Mutational analysis of an antibody Fv designed against a lipocalin-like protein

The target is a lipocalin-like domain-containing protein from Bacteroidota.

Target sequence: MKKFLLTALIVFASTAGYAQKIDVDKDSGLITVDGRSYAKLIKENAPGQLGINKNFTITNLAGDELLYFVFTQEPERNRMGYETGKILTYYTLNFINSGGTGRRNGTMRAGGAAKLVAKNKLIVDGQIDPAAEKKFLLKYRNR

Starting Fv, numbered sequentially along each chain: VH: EVQLVESGGGLVKPGGSLKLSCTASGFTSNDAHESWVRQTPEKRLEWVAFINDEGDDKYYPDTVKGRFTISRDNAENTLYLQMSSLKSEDTAIYYCARYDDFVLAYWGLGTTLTVSS VL: DIQMTQSPSSLSASLGGRVTITCKASQDIGLYLAWYQHKPGKGPRLLIHYASILAPGIPSRFSGSGSGRDYSFSISNLEPEDVATYYCLQEWETLSFGAGTKLELK

The two are predicted to dock like this:
Amino acid sequence: MKKFLLTALIVFASTAGYAQKIDVDKDSGLITVDGRSYAKLIKENAPGQLGINKNFTITNLAGDELLYFVFTQEPERNRMGYETGKILTYYTLNFINSGGTGRRNGTMRAGGAAKLVAKNKLIVDGQIDPAAEKKFLLKYRNR
Amino acid sequence: EVQLVESGGGLVKPGGSLKLSCTASGFTSNDAHESWVRQTPEKRLEWVAFINDEGDDKYYPDTVKGRFTISRDNAENTLYLQMSSLKSEDTAIYYCARYDDFVLAYWGLGTTLTVSS
Amino acid sequence: DIQMTQSPSSLSASLGGRVTITCKASQDIGLYLAWYQHKPGKGPRLLIHYASILAPGIPSRFSGSGSGRDYSFSISNLEPEDVATYYCLQEWETLSFGAGTKLELK
């Protein structure tokens, strides 16, 4: 009886006791979660600005494209349609198979894109999980 | 009070080499995109090299590609331009410049390179 | 390569006056255009970016406009410190500067 209680506490403590480590290999684009292969990231220059900003494509390990991160800028406009003098900067997220779209404000590096995908568990068995996508798009509405 | 200070300019013969440095101070971050830009004797401004904040993306115009190498040491807040196979056309005042997000916002005072026989 | 044609090459104007400088790009540059002031012995100073947005600390008497290939820059209420050379810069594909406009006071 004490062995089962200790085993349950050890398993429970080991699953609750550390943060996931999410990395992207700069050369291959491999996304790892705690050292295990998860997905791949392809980084390309967005139009303009000498490659300062990047578009990202997330693939499964087989290379099937699943999700686009598209760098987007536009002038901010007030309710009357006049420019405010600020530039809105965000990523438009495009789920390739479902056609779902989302928005994440601000700039992002490859590591940030990888973390967003892995932490929200968007990919399961090489496919976008529909329940995870739905939950994700409620938080990151394209508006 | 942010500053960019170039150094390493001088007189060099054609075919020679020279390394420029740029030290940044007063910035809240060590890693921003940076460029080298030169002003010719004719008062034209010409872009010479770009390096991203992490140092893994580098771009050059065709006029210097293969002869110039941009590099950085973020721990020392220092930007470099290694120049080789120098030509008389490379005579200029060389500025380092630093991006604020996606715009070249901060500039040094420049250092002068003269390439003459 | 994107060519920037800047006009005029020089200007002479009176204190309190207004001047306008233009830059034409050889292709659409998507509002990725900046304007710089340059004085001898100093580095260039950013005035305007993204065609029309004032840099921090730049007075509103400086303005920019344009789209596509055609861009304009104006200074109103000219002051003695505005004596300088002005350059446009496109940032769309590479970095290309206009040839510059030297502003003098009468």
């Amino acid at each position: 009886m004490k062995k089962f209680l200790l085993t349950a506490l050890i398993v429970f403590a080991s699953t609750a006791g550390y943060a996931q480590k999410i990395d992207v290999d700069k050369d291959s684009g491999l996304i790892t979660v705690d050292g295990r292969s998860y997905a791949k990231l392809i980084k390309e220059n967005a139009p303009g600005q000498l490659g300062i900003n990047k578009n990202f494509t997330i693939t499964n390990l087989a290379g099937d494209e699943l999700l686009y991160f598209v760098f987007t800028q536009e002038p901010e406009r007030n309710r009357m349609g006049y420019e405010t003098g600020k530039i809105l900067t965000y990523y438009t997220l495009n789920f390739i198979n479902s056609g779902g779209t989302g928005r994440r404000n601000g700039t992002m590096r490859a590591g940030g894109a990888a973390k967003l995908v892995a932490k929200n568990k968007l990919i399961v068995d090489g496919q976008i999980d529909p329940a995870a996508e739905k939950k994700f798009l409620l938080k990151y509405r394209n508006r | 009070e942010v500053q960019l200070v170039e150094s390493g300019g001088g007189l060099v013969k054609p075919g020679g080499s020279l390394k420029l440095s740029c030290t940044a101070s007063g910035f809240t971050s060590n890693d921003a995109h940076e460029s080298w830009v030169r002003q010719t004797p004719e008062k034209r401004l010409e872009w010479v090299a770009f390096i991203n904040d992490e140092g893994d993306d580098k771009y050059y115009p065709d006029t210097v590609k293969g002869r110039f190498t941009i590099s950085r040491d973020n721990a020392e807040n220092t930007l470099y331009l290694q120049m080789s196979s120098l030509k008389s056309e490379d005579t200029a005042i060389y500025y380092c410049a630093r991006y604020d997000d996606f715009v070249l916002a901060y500039w040094g005072l420049g250092t002068t390179l003269t390439v003459s026989s | 390569d994107i060519q920037m044609t800047q006009s005029p090459s020089s200007l002479s104007a009176s204190l309190g006056g207004r001047v306008t400088i233009t830059c034409k790009a050889s292709q659409d540059i998507g509002l990725y255009l900046a304007w710089y002031q340059h004085k001898p012995g100093k580095g260039p100073r950013l005035l305007i970016h993204y065609a029309s947005i004032l840099a921090p600390g730049i007075p509103s008497r400086f303005s920019g406009s344009g789209s596509g290939r055609d861009y304009s820059f104006s200074i109103s209420n000219l002051e003695p410190e505005d004596v300088a050379t002005y350059y446009c810069l496109q940032e769309w594909e590479t970095l290309s500067f206009g040839a510059g406009t030297k502003l003098e006071l009468k």

All structures and binding outcomes here are predictions, with no measured affinities behind them.

Trial 1 combines heavy-chain F50Y and Y59S in CDR-H2 with light-chain I53Y in CDR-L2, and is computed to be unfavorable. In the starting design, heavy-chain F50 rests against target L50 and I52, heavy-chain Y59 touches target L50 and hydrogen-bonds to N45, and light-chain I53 lies against target G85 and I87. The variant cannot be placed reliably on the target, so contacts do not reveal which mutation is responsible. The starting design remains the parent sequence.

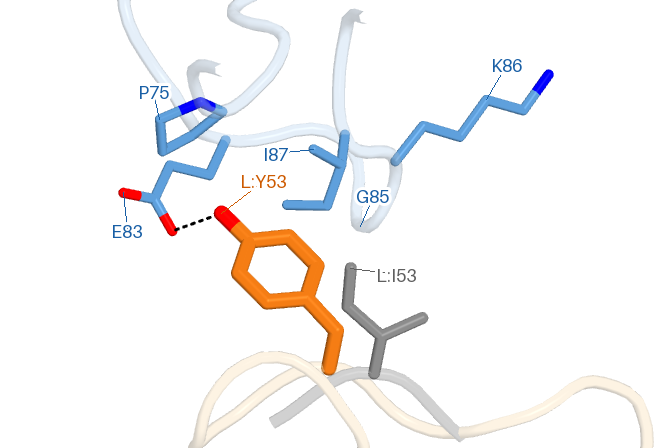
Light-chain I53Y near target P75, G85, K86 and I87, with the old side chain in gray, the new one in orange and target residues in blue. Here and below, any dashes link polar atoms that lie close in one sampled model; some don't hold up in repeat predictions, and the text doesn't count them.

Trial 2, light-chain W92Y in CDR-L3, comes out ahead in the prediction. The tryptophan covers target P47 and G48 and forms a main-chain hydrogen bond with G48. Tyrosine stays against G48 while its main chain bonds to Q49, and light-chain T94 now reaches target L50. The smaller ring may let CDR-L3 settle more comfortably along this target loop. W92Y enters the parent sequence.

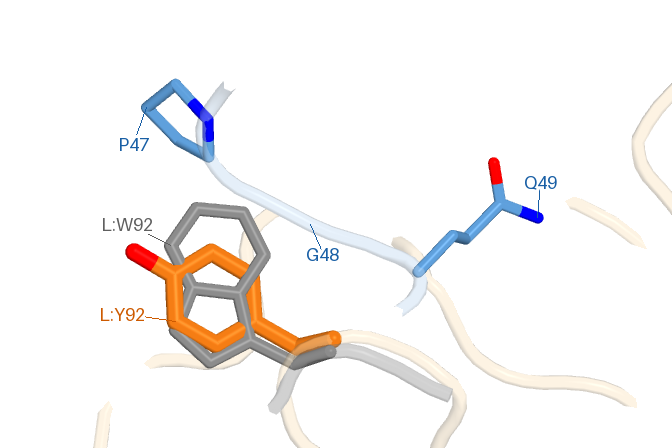
Light-chain W92Y beside target P47, G48 and Q49.

In trial 3, light-chain Y32G in CDR-L1 is predicted to diminish binding sharply. The tyrosine lies against target G48 and Q49, and the glycine variant yields no dependable binding mode. Removing the ring probably leaves that loop unsupported, and glycine may also loosen CDR-L1. The tyrosine is retained.

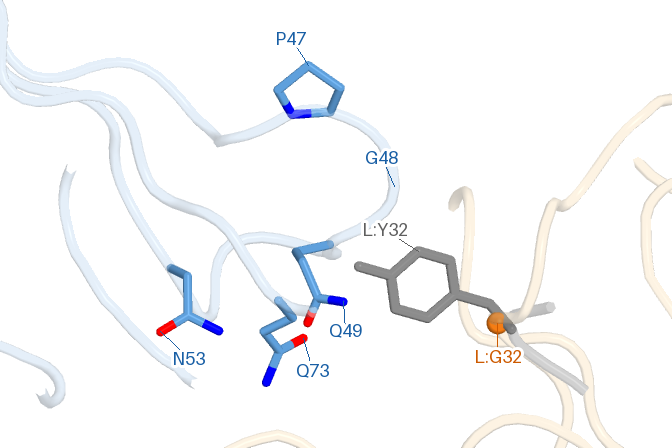
Light-chain Y32G with target G48, Q49, N53 and Q73.

Trial 4 introduces heavy-chain D101S in CDR-H3, which scores below the parent sequence and is dropped. The aspartate has no persistent contact with the target, and the placement of the variant is uncertain, so the contacts leave this result unexplained.

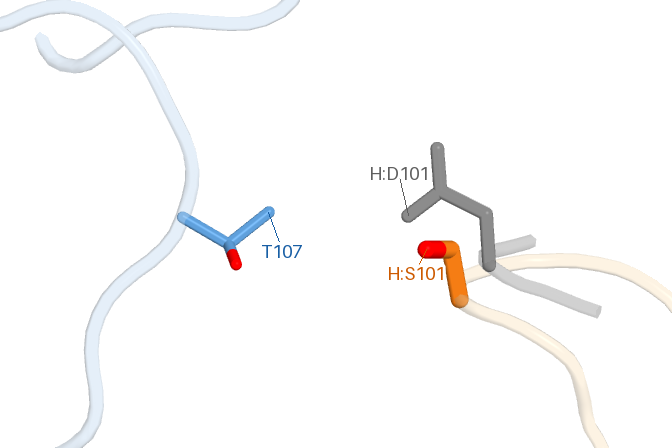
Heavy-chain D101S near target T107.

Light-chain Y50S in CDR-L2, trial 5, comes out behind in the prediction. Tyrosine spans target P75 and I87, whereas serine reaches only I87. Elsewhere, heavy-chain F102 loses touch with target N53 and T107, and light-chain T94 with target L50. A broad ring appears to suit this nonpolar patch on the target strands and may steady the wider interface. The parent sequence is unchanged.

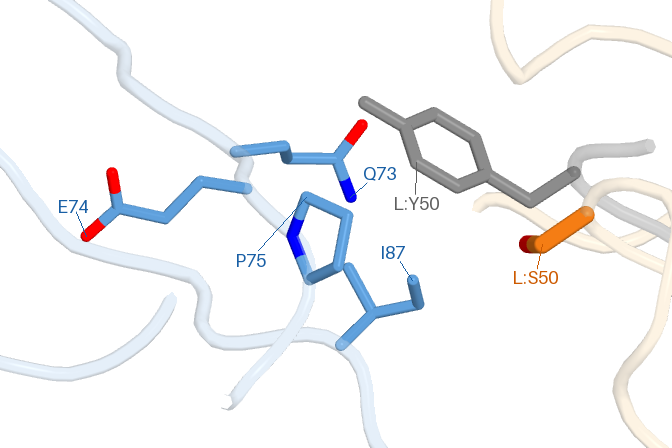
Light-chain Y50S facing target Q73, E74, P75 and I87.

Trial 6 pairs heavy-chain F102R in CDR-H3 with light-chain E91Q in CDR-L3, and is predicted to boost binding substantially. The phenylalanine sits among target I52 and F71 and the polar Q49, N53, Q73, T89 and T107. Arginine preserves the backbone hydrogen bond to Q49 and the contact with I52 and F71, and adds hydrogen bonds to N53 and the I52 backbone. Its aliphatic stem and hydrogen-donating tip plausibly match this mixed site better than a nonpolar ring does.

Light-chain position 91 keeps its main-chain bond to target Q49, and light-chain Y32 gains a hydrogen bond to target N53. Heavy-chain E54 switches its salt bridge from target R109 to K43, while heavy-chain W47 and F50 disengage from target L50. The new bonds point toward the arginine, but this trial does not separate the mutations. Both are carried forward.

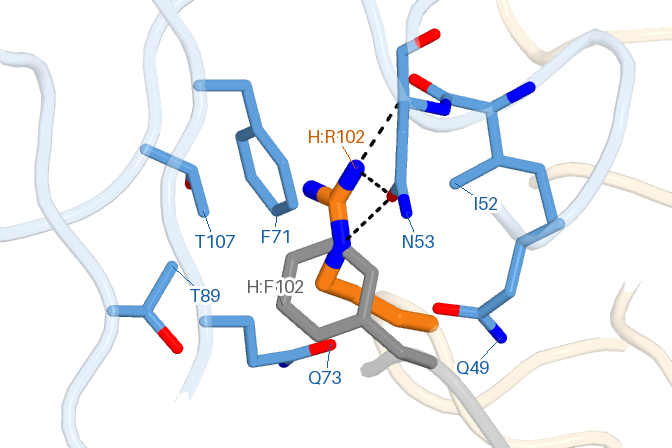
Heavy-chain F102R among target Q49, I52, N53, F71 and Q73.

Trial 7 brings together heavy-chain D31W in CDR-H1, heavy-chain R102L and light-chain L31F in CDR-L1, and scores below the parent sequence. Tryptophan only grazes target R109, with which the aspartate forms a salt bridge and a backbone hydrogen bond. Leucine contacts target N53, F71 and T107 but cannot supply the side-chain hydrogen bonds of arginine. The light-chain phenylalanine extends that position's reach from target P75 to Q73 and I87. The lost polar interactions may outweigh the added packing, although the individual effects are unresolved. None of these mutations is kept.

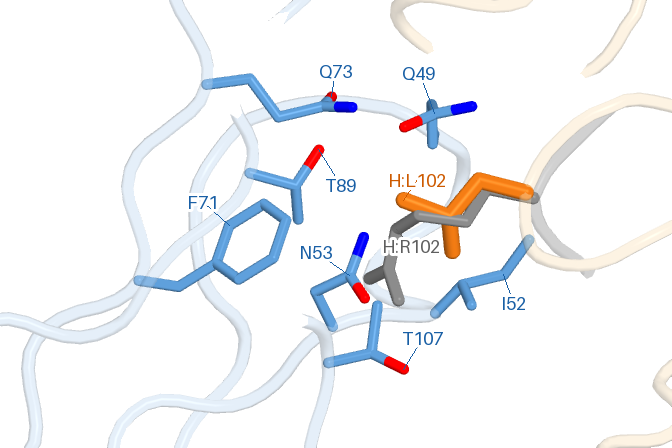
Heavy-chain R102L among target Q49, I52, N53, F71 and T107.

For trial 8, the CDR-L3 pair of light-chain Y92L and T94M is computed to be unfavorable. Leucine maintains the main-chain bond to target Q49 but gives up the tyrosine's contact with P47 and G48. Methionine, like threonine, only brushes target L50. Light-chain Y32 also loses its hydrogen bond to target N53, and light-chain Y50 its contact with target P75. A flat ring may cover the proline-glycine segment better than a branched side chain, though the methionine could contribute too. The parent sequence stands.

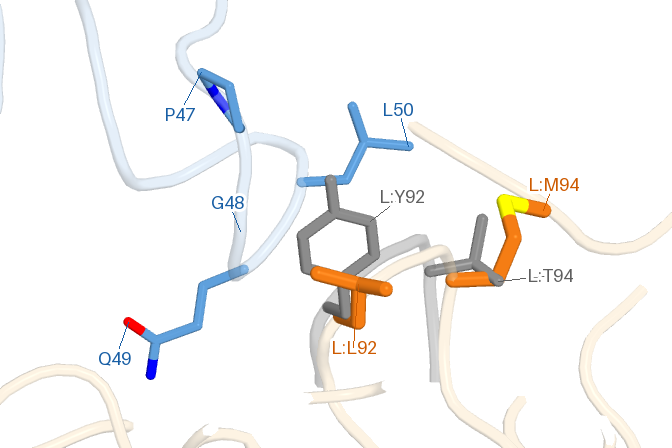
Light-chain Y92L and T94M along target P47, G48, Q49 and L50.

Trial 9 makes heavy-chain D31E, heavy-chain D53Q in CDR-H2 and light-chain I53F, and the set scores above the parent sequence. Heavy-chain E31 retains the salt bridge to target R109 without the backbone hydrogen bond. Heavy-chain Q53 stays against R109 but no longer pairs with its charge, and heavy-chain E54 returns from target K43 to R109. Light-chain F53 adds target K86 to the contacts with G85 and I87. The gain could reflect a better arrangement of acids around R109, wider coverage by the ring, or both. All three mutations join the parent sequence.

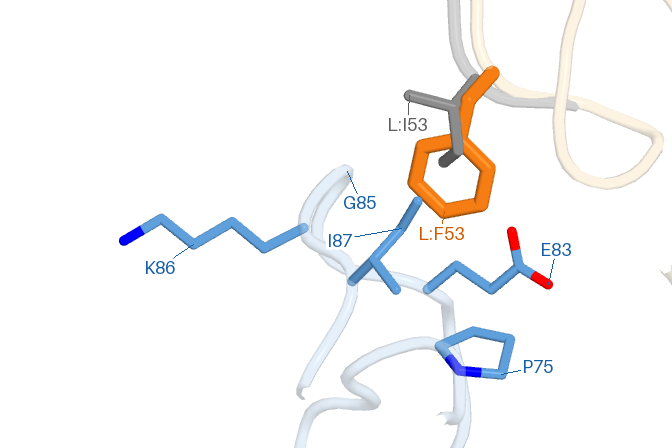
Light-chain I53F beside target P75, G85, K86 and I87.

Trial 10, the reversion light-chain Q91E, is computed to be favorable and is adopted. Either residue forms the same main-chain hydrogen bond with target Q49, and the only other change is a lost hydrogen bond between light-chain Y32 and target Q73. These contacts do not explain the gain, though a negative charge may complement the lysine- and arginine-rich target. The result also suggests that heavy-chain F102R drives the improvement in trial 6.

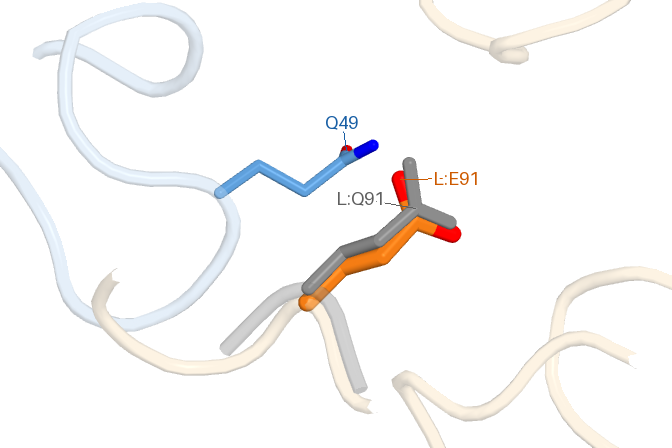
Light-chain Q91E next to target Q49.

In trial 11, heavy-chain E54D and Y59T, both in CDR-H2, come out behind in the prediction. Aspartate keeps the salt bridge to target R109 and adds another to K43, but the backbone hydrogen bond to K26 disappears. Threonine lacks the tyrosine's hydrogen bond to target N45 and scarcely reaches L50. Heavy-chain D57 takes up target N45, and heavy-chain W47 and F50 meet target L50, apparently without making up for the shorter side chains. Either mutation could carry the cost, and both are discarded.

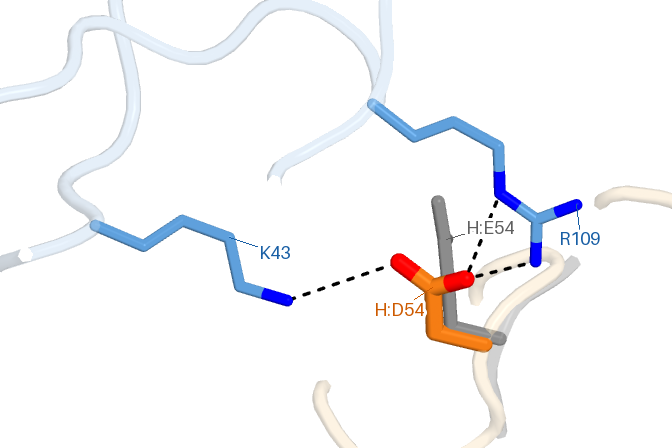
Heavy-chain E54D with target K43 and R109.

Trial 12 couples heavy-chain F50I with heavy-chain R102K and scores far below the parent sequence. The phenylalanine lies against target G51 and I52, while the arginine hydrogen-bonds to target Q49, N53 and Q73 and contacts I52 and F71. No reliable complex emerges for the variant. Lysine conserves the charge but lacks the branched guanidinium group, and isoleucine lacks the flat ring, so either loss may matter. Neither mutation is retained.

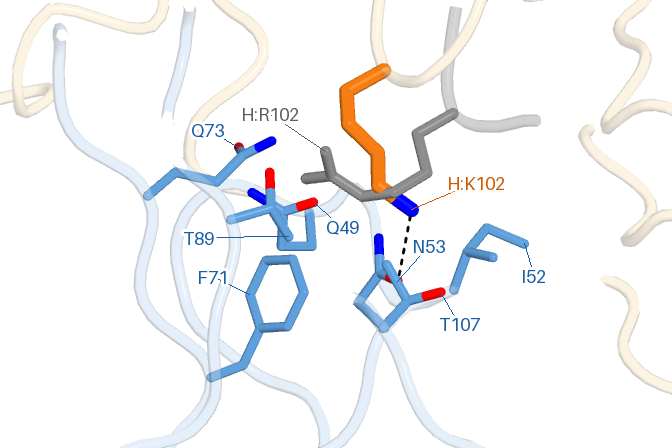
Heavy-chain R102K among target Q49, I52, N53, F71 and Q73.

Heavy-chain F50L alone, in trial 13, is predicted to diminish binding greatly. Leucine touches target L50 in place of G51 and I52. Other contacts shift as well: heavy-chain H33 gains a hydrogen bond to the target G51 backbone, light-chain F53 loses target P75, and light-chain Y92 loses target G48. This single mutation indicates that hydrophobicity is not enough here, and the shape of the phenyl ring may help seat the whole Fv. Phenylalanine stays.

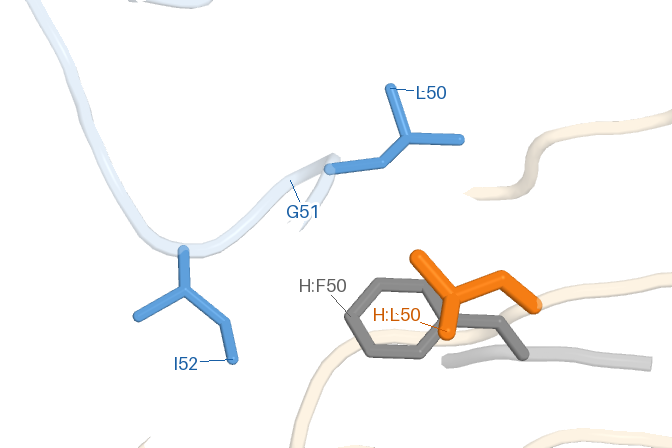
Heavy-chain F50L against target L50, G51 and I52.

Trial 14, light-chain E93N in CDR-L3, scores about level with the parent sequence. Both residues make only glancing contact with target L50, consistent with a peripheral position. The mutation is not adopted.

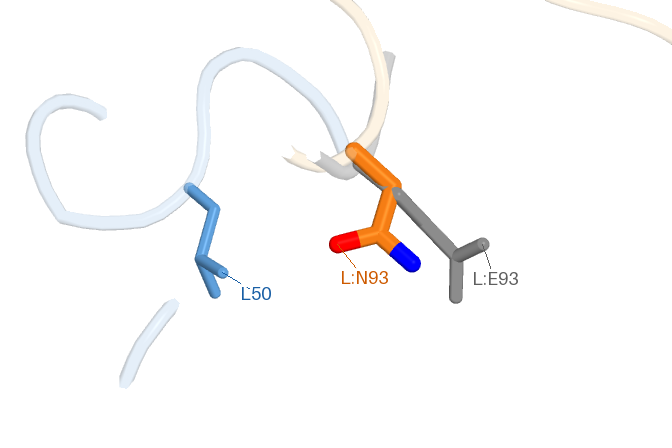
Light-chain E93N near target L50.

The best design overall is that of trial 10, carrying heavy-chain D31E, D53Q and F102R with light-chain I53F and W92Y. It comes out far ahead of the starting design in the prediction, and its interface is modelled with confidence.

Final Fv: VH: EVQLVESGGGLVKPGGSLKLSCTASGFTSNEAHESWVRQTPEKRLEWVAFINQEGDDKYYPDTVKGRFTISRDNAENTLYLQMSSLKSEDTAIYYCARYDDRVLAYWGLGTTLTVSS VL: DIQMTQSPSSLSASLGGRVTITCKASQDIGLYLAWYQHKPGKGPRLLIHYASFLAPGIPSRFSGSGSGRDYSFSISNLEPEDVATYYCLQEYETLSFGAGTKLELK

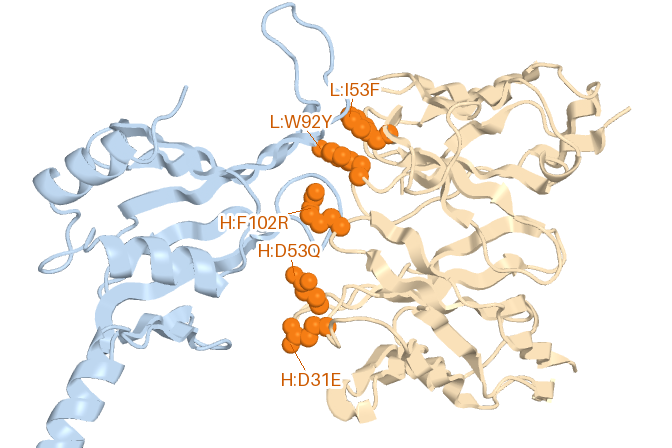
The final complex, with the target in pale blue, the Fv in pale orange and side chains that differ from the start as orange spheres.

The predictions favor a binder that surrounds the target loop from P47 to N53 with aromatic side chains. Light-chain Y32 and Y92 cover its P47 to Q49 segment, heavy-chain Y59 meets target L50, and heavy-chain F50, H33 and Y99 gather around target I52. Arginine is preferred at heavy-chain 102, where it combines nonpolar contact with hydrogen bonds to target Q49, N53 and Q73. Rings at light-chain 50 and 53 cover the target patch around P75 and I87, with firmer evidence for position 50. Acidic heavy-chain E31, E54, D56 and D57 pair with target R109, K43 and K54, and glutamate is favored over glutamine at light-chain 91.

The clearest changes to avoid are those that remove the rings at heavy-chain 50, light-chain 32 or light-chain 50. With less certainty, because these mutations come in combinations, the predictions also disfavor leucine or lysine at heavy-chain 102, small residues at heavy-chain 59, tryptophan at heavy-chain 31 and leucine at light-chain 92.